Client: My target is the Surface-adhesin protein E-like domain-containing protein from Calothrix elsteri: MFKKLTLGALLALSFILPVKAENWVNVANDTDGNANYVDSDSILAHKTIEGRFVYWTMRASPSGYKKAEEVTNCRNRTAGLLKLVSYTKSWHLIDSMRIDDVRMNSVVPGSVGEGIHDYVCQ
My starting antibody Fv is: VH: QVQLPESGPRLVKPSETLSLTCSVSGESINSNWIVDTWIRQHPGKGLEWIGNILNGEYIFYSPSLKTRLTISIDTSKNQFYLRLNSATAADTAVYYCARQETSTDYDTDDYRIPAVWGQGTTVTVSS VL: DIVMTQSPLSLPVTPGEPASISCRSSQSLLSDDGLNLLDWYLQKPGQSPQLLIYLASNRASGVPDRFSGSGSGTYFTLKISRVEAEDVGVYYCMQRVRVRFTFGQGTKVEIK

Backbone model:
Amino acid sequence: MFKKLTLGALLALSFILPVKAENWVNVANDTDGNANYVDSDSILAHKTIEGRFVYWTMRASPSGYKKAEEVTNCRNRTAGLLKLVSYTKSWHLIDSMRIDDVRMNSVVPGSVGEGIHDYVCQ
Amino acid sequence: QVQLPESGPRLVKPSETLSLTCSVSGESINSNWIVDTWIRQHPGKGLEWIGNILNGEYIFYSPSLKTRLTISIDTSKNQFYLRLNSATAADTAVYYCARQETSTDYDTDDYRIPAVWGQGTTVTVSS
Amino acid sequence: DIVMTQSPLSLPVTPGEPASISCRSSQSLLSDDGLNLLDWYLQKPGQSPQLLIYLASNRASGVPDRFSGSGSGTYFTLKISRVEAEDVGVYYCMQRVRVRFTFGQGTKVEIK
Repeated sequence: MFKKLTLGALLALSFILPVKAENWVNVANDTDGNANYVDSDSILAHKTIEGRFVYWTMRASPSGYKKAEEVTNCRNRTAGLLKLVSYTKSWHLIDSMRIDDVRMNSVVPGSVGEGIHDYVCQ
Repeated sequence: QVQLPESGPRLVKPSETLSLTCSVSGESINSNWIVDTWIRQHPGKGLEWIGNILNGEYIFYSPSLKTRLTISIDTSKNQFYLRLNSATAADTAVYYCARQETSTDYDTDDYRIPAVWGQGTTVTVSS
Repeated sequence: DIVMTQSPLSLPVTPGEPASISCRSSQSLLSDDGLNLLDWYLQKPGQSPQLLIYLASNRASGVPDRFSGSGSGTYFTLKISRVEAEDVGVYYCMQRVRVRFTFGQGTKVEIK
């Protein structure tokens, strides 16, 4: 359950603005109908590599939630996984894994990954 | 209960390709996280990680084997595969596949992280 | 790689008595999410490994409550409150804080 906050909605909430803002935008649904989101407030440019961004994604499913920290290269249309975290339906943390050997793979046309990449890269 | 029999040739000649299949069967749990793994155990030694597949999408390889190693998956057959090229006697081992998955109870929000290993298959590399 | 070091490597036991196995890691296994990503396995003679403890302290399904895990960061302990004959085998700790899993050397538990 996500609330979209526009700039005007953020001003309406200004009395309680969070220190860590999250803004989950639904960018794709997989073939099973599971919604996939990007946290638009988490998108950060890579410090040294132009066209490369780091951001968080989330997949909502009947079994719970998966969050991922991902990296993309908008210039060559590649993406990789930095971290994966799983939660129950009530948002209890279950498991976590960090990727030490990040591999950048080509974005697959028609995939959820393409929807994420296109959103991040505009 | 999930079962993971490994199959493939048990005798491999040096320089040939070691090729194994893990066939996953049994009732899968209601999971939002699946890790499929290849592990081997040399005679009289401990366990060595070979590689894994996260959620059927992301594949990772042991650096010491990476140049010879291919791991793949066929979700329609519920199978995942190990190919190790240019086999040598040093590749003689028992090979295991394993699956870890998270089980969530929607009614109680309880969870478990079961891990099930196959029975293992001995592969001998010798002339 | 994260190096996992178990002690002792060999543990002869008398049935009915407690046993303790330690596992040290070269890097912290405490994730930035607050999870200790350390599992314990038992490989009984002639069998494949079976999960005993996940996330440092949680017993896997069907594991008797005489098994317990504790620890955080870089030091972890598996305890058996009263050893039974069926508990013989090689015990391994495994980290999965990183996708490249690593195992301890194993601790062989056998009856005196």
How does it sit?

Consultant: All structures and binding effects here are computed, not measured. Numbering is sequential along each chain; residues without VH or VL are the target's.

The Fv covers the strands around Leu84 and Met97 and their neighbouring loops. VH Trp33 lies across those strands, CDR-H3 reaches the Thr88–Ser90 loop, and CDR-L3 pairs backbones with Arg98.

Client: Is the VH Y106F variant worth pursuing for binding?

Consultant: No, it is predicted to bind worse. Without its hydroxyl, this CDR-H3 ring leaves Pro62, Ser63 and Lys89 for Thr88 and His92. VH Asp109 loses hydrogen bonds to Thr88 and Lys89, which may explain the cost.

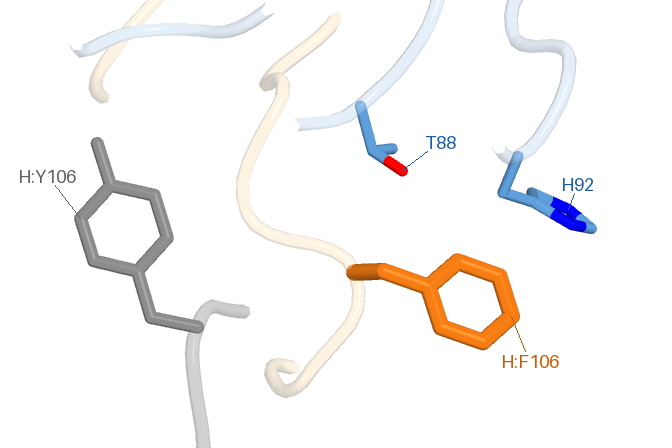
VH Y106F by Thr88 and His92, with the old binder laid onto the new pose (old side chain gray, new orange, target blue). The close-ups each come from a single predicted structure, whose polar contacts are dashed; only those that persist from model to model count as bonds in the text.

Client: What would you expect VL D32G to do to binding?

Consultant: Probably weaken it greatly. The CDR-L1 aspartate forms salt bridges with Lys83 and Arg98, which glycine cannot. No reliable pose emerges, so blaming the lost charge is an inference.

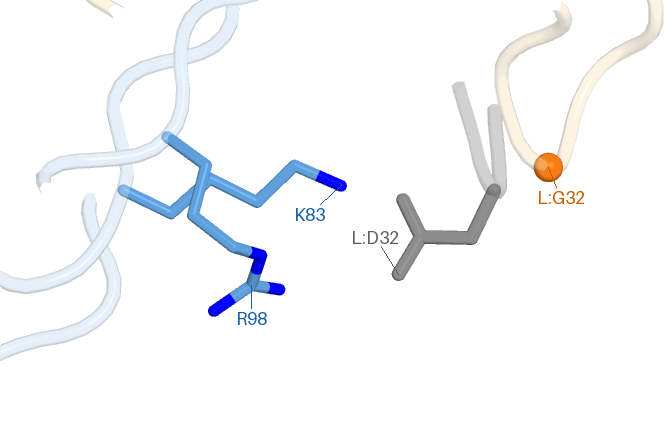
VL D32G laid onto the earlier design's pose, beside Lys83 and Arg98.

Client: What is the impact of VH L54F/T102S with VL L35V/L55I?

Consultant: Predicted binding strength falls sharply, leaving no trustworthy pose. Originally, VH Leu54 rests on Leu84 and Met97, VH Thr102 on Ile94, and VL Leu35 on Leu93 and Asp95; VL Leu55 hardly participates. Reshaping them may spoil the fit, but no single culprit is identifiable.

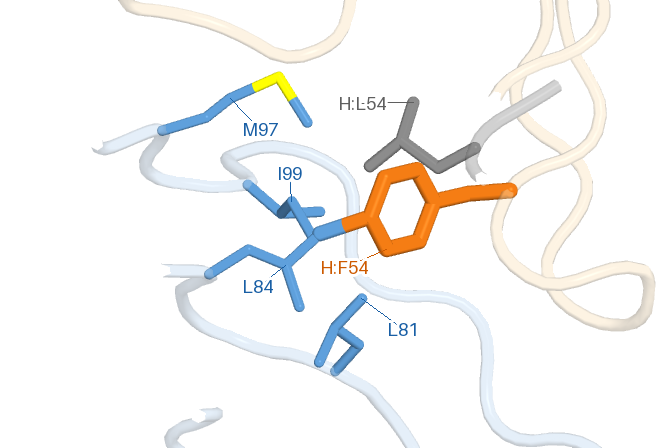
VH L54F with Leu81, Leu84, Met97 and Ile99.

Client: Is VH N32Q/W33M harmful or helpful to the complex?

Consultant: Helpful, the predictions say, so this becomes the working design. In CDR-H1, the longer VH Gln32 keeps a hydrogen bond to Tyr87's backbone, trades Tyr65's for Ser63's, and adds contacts with Lys66 and Ser86. VH Met33 retains only Leu84 from tryptophan's broad footprint, while VH Thr102 gains a hydrogen bond to Asp95. Neither mutation can be credited alone.

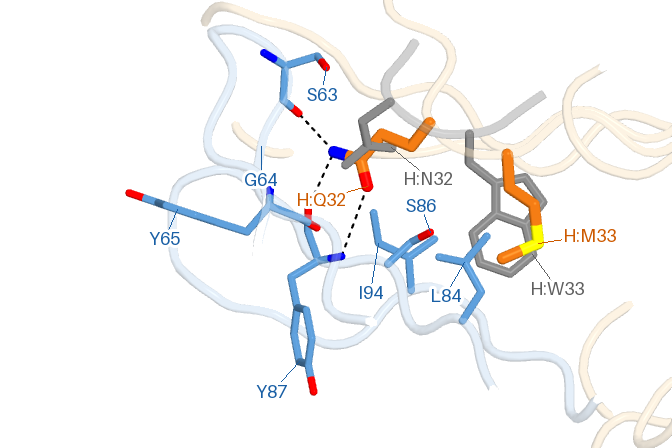
VH N32Q/W33M among Ser63, Tyr65, Leu84, Ser86 and Tyr87.

Client: Is VL R96K worth pursuing?

Consultant: No, it is predicted to bind far worse, with no dependable pose. The CDR-L3 arginine forms a salt bridge with Asp95. Lysine keeps the charge, so arginine's reach and forked hydrogen-bonding tip probably matter.

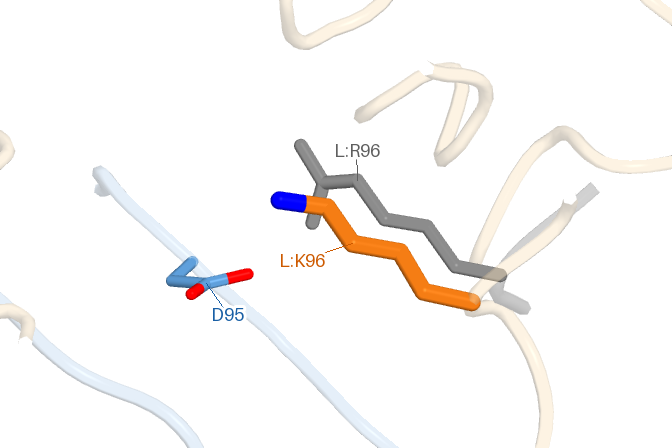
VL R96K beside Asp95.

Client: What would you expect from VH D109L?

Consultant: Probably much weaker binding; the complex cannot be placed with confidence. The aspartate hydrogen-bonds to the Thr88 and Ser90 side chains and the Lys89 and Ser90 backbone. Leucine's hydrocarbon side chain cannot satisfy this polar loop.

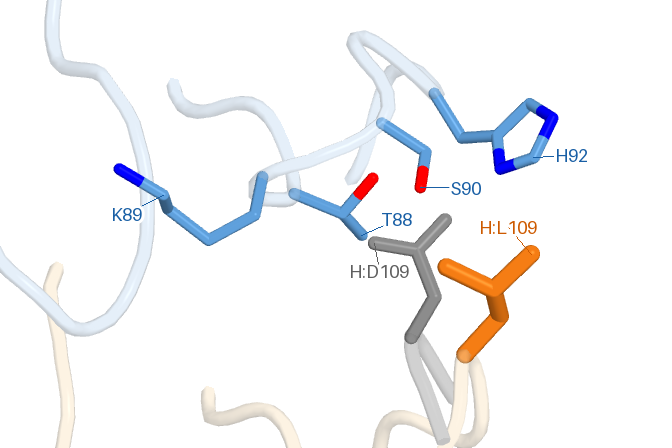
VH D109L with Thr88, Lys89, Ser90 and His92.

Client: How does VL R98I affect binding strength?

Consultant: It increases in the model, and the mutation joins the working design. Isoleucine preserves this CDR-L3 position's packing against Arg98 and Asp100, while VL Arg100 takes over the salt bridge to Asp100. Removing a positive charge beside the target's Arg98 may ease repulsion, and branched residues suit strand pairing.

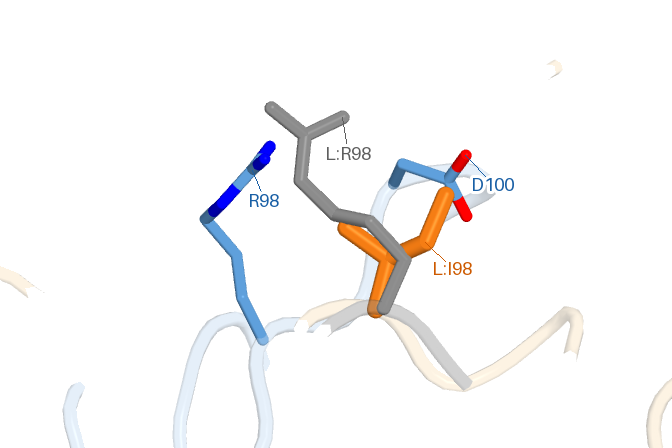
VL R98I beside the target's Arg98 and Asp100.

Client: Is VH Q32D with VL F101Y harmful or helpful?

Consultant: Harmful, by prediction, so the working design stands. The shorter VH Asp32 bonds to Ser63's side chain instead of its backbone and loses Ser86. VL Tyr101 touches Met97 just as phenylalanine does. Lost reach is a plausible cause, though the added hydroxyl isn't cleared.

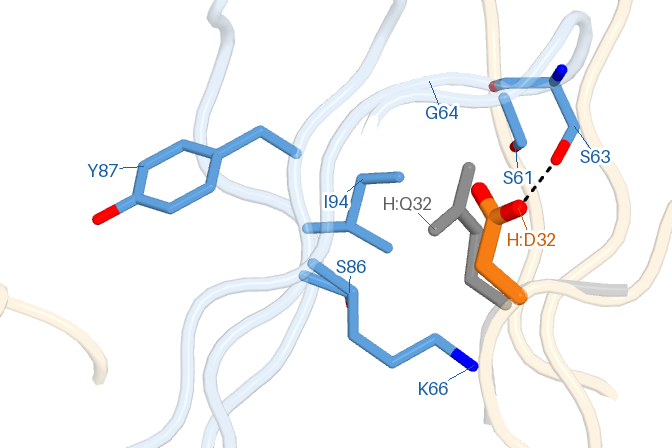
VH Q32D near Ser63, Lys66 and Ser86.

Client: Is VH N55D/T104V with VL D33E/L37I worth pursuing?

Consultant: Yes, it is predicted to bind better, and all four mutations carry forward. In CDR-H2, VH Asp55 turns a marginal contact into a salt bridge with Lys66. VH Val104 packs against Ser63 where threonine made a hydrogen bond. VL Glu33 keeps its links to Lys83, Val85, Leu93 and Ser96, and VL Ile37 stays on Ser96. VL Asp32 also bridges to Lys83. Better charge pairing may explain the gain, but no mutation is isolated.

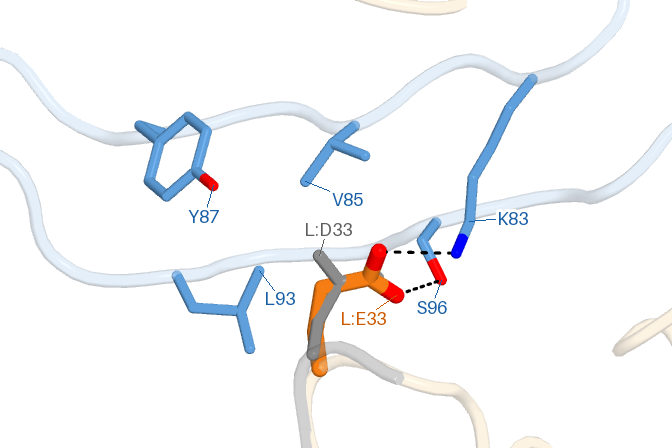
VL D33E with Lys83, Val85, Leu93 and Ser96.

Client: What would you expect VH S31F/Y106M with VL L35R/R96K to do?

Consultant: Probably weaken binding severely. VL Lys96 loses the Asp95 salt bridge, consistent with that mutation's result alone. VL Arg35 bonds to Leu93's backbone but gives up leucine's packing on Asp95. VH Met106 keeps Pro62 and Ser63, and the peripheral VH Phe31 finds no lasting partner.

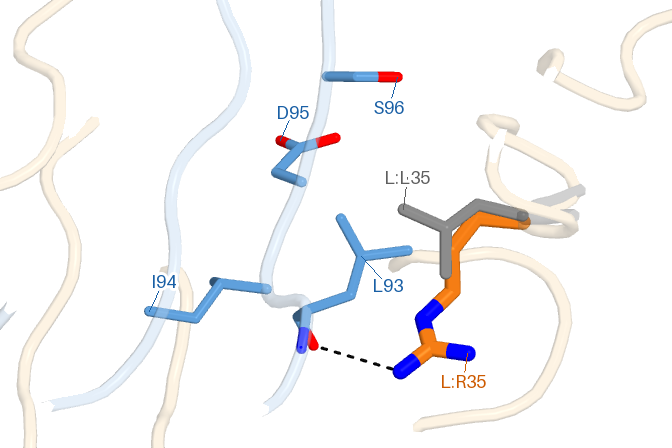
VL L35R near Leu93, Ile94, Asp95 and Ser96.

Client: What is the impact of VH I113Y with VL S31N/D32R/I37T?

Consultant: Computed binding strength decreases. VH Tyr113 loses isoleucine's packing on Ile94 and Asp95, and VL Thr37 only grazes Ser96. VL Arg32 puts a like charge where the Lys83 salt bridge was, while VL Asn31 remains marginal. Both packing and charge could contribute.

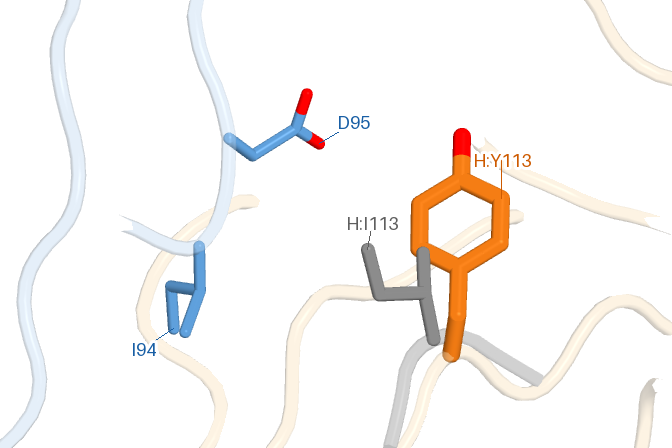
VH I113Y beside Ile94 and Asp95.

Client: Is VH Q32E with VL E33M/L35K/I37S harmful or helpful?

Consultant: Very harmful in the prediction, and the pose shifts. VH Glu32 lacks glutamine's donor group and loses the bonds to the Ser63 and Tyr87 backbone. VL Met33 forfeits the Lys83 salt bridge and Ser96 hydrogen bond. VL Lys35 and VL Ser37 disengage, suggesting that those sites prefer nonpolar side chains.

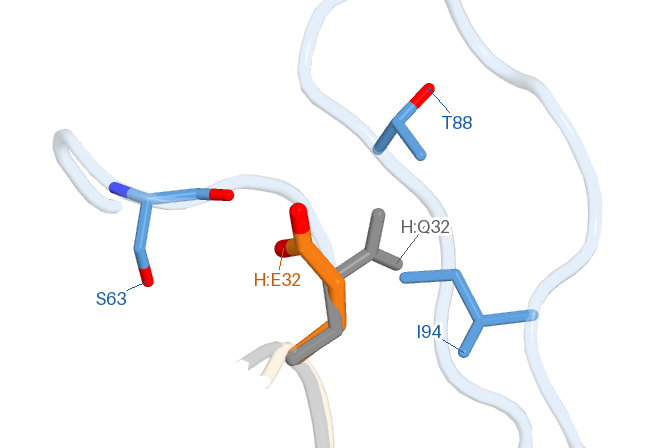
VH Q32E with Ser63, Thr88 and Ile94, the old binder laid onto the new pose.

Client: Is VH S31A/M33W/V104R/Y111N worth pursuing?

Consultant: Not for binding; the prediction is about unchanged, so the working design stays. The restored VH Trp33 spreads across the strands again. However, VH Arg104 leaves Ser63, VH Asn111 loses tyrosine's packing on Thr88 and Ile94, and VH Ala31 makes no stable contact. Gains and losses may cancel.

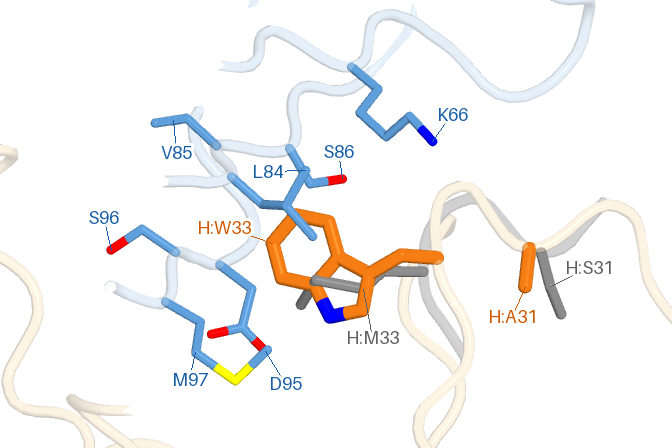
VH M33W/S31A with Lys66, Leu84, Val85, Ser86, Asp95, Ser96 and Met97.

Client: What would you expect from VH L54H/D109L/Y111V with VL L55K?

Consultant: Probably weaker binding, in a shifted pose. VH Leu109 exchanges the loop's hydrogen bonds for contact with His92, VH Val111 loses Thr88 and Ile94, and VH His54 keeps Met97 but not Leu84. VL Lys55 gains a bond to Ile94's backbone, apparently too little to compensate.

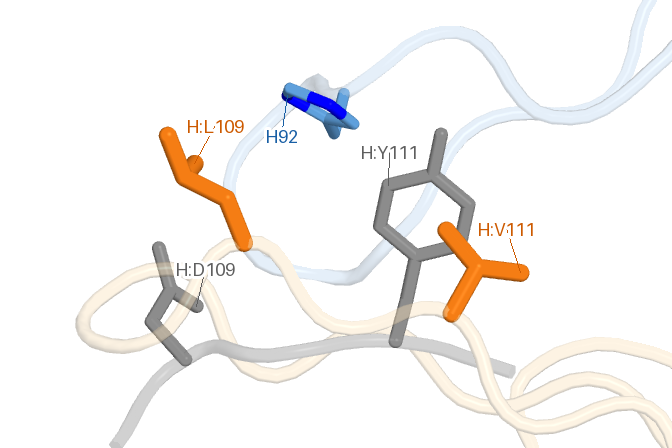
VH D109L/Y111V near His92, with the old binder laid onto the new pose.

Client: Which design comes out best?

Consultant: The one carrying VH N32Q/W33M/N55D/T104V and VL D33E/L37I/R98I. It has a confidently modelled interface and is predicted to bind far better than the start: VH: QVQLPESGPRLVKPSETLSLTCSVSGESINSQMIVDTWIRQHPGKGLEWIGNILDGEYIFYSPSLKTRLTISIDTSKNQFYLRLNSATAADTAVYYCARQETSVDYDTDDYRIPAVWGQGTTVTVSS VL: DIVMTQSPLSLPVTPGEPASISCRSSQSLLSDEGLNILDWYLQKPGQSPQLLIYLASNRASGVPDRFSGSGSGTYFTLKISRVEAEDVGVYYCMQRVIVRFTFGQGTKVEIK

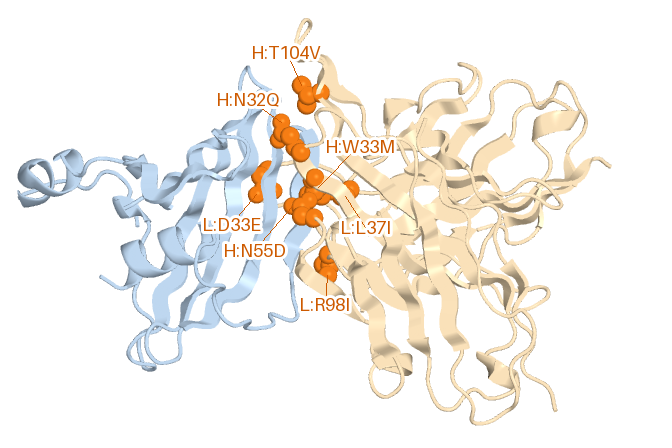
The final complex, target pale blue and binder pale orange, with side chains that differ from the start as orange spheres.

Client: What does this target want from a binder?

Consultant: Single mutations give the clearest evidence. The predictions favor arginine at VL 96 for Asp95, aspartate at VH 109 for the Thr88–Ser90 loop, and aspartate at VL 32 for Lys83. They also prefer tyrosine to phenylalanine at VH 106, and isoleucine to arginine at VL 98, where CDR-L3 pairs with the target's strand.

Less certainly, they favor glutamine at VH 32 for backbone hydrogen bonds, acids at VH 55 and VL 33 facing the lysines, and aliphatic side chains at VH 54, VH 113, VL 35 and VL 37 along the strands. VH 33 appears to accept methionine or tryptophan.

They argue against removing the acids, putting charged or small polar residues in the CDR-L1 packing sites, and assuming that lysine can replace arginine.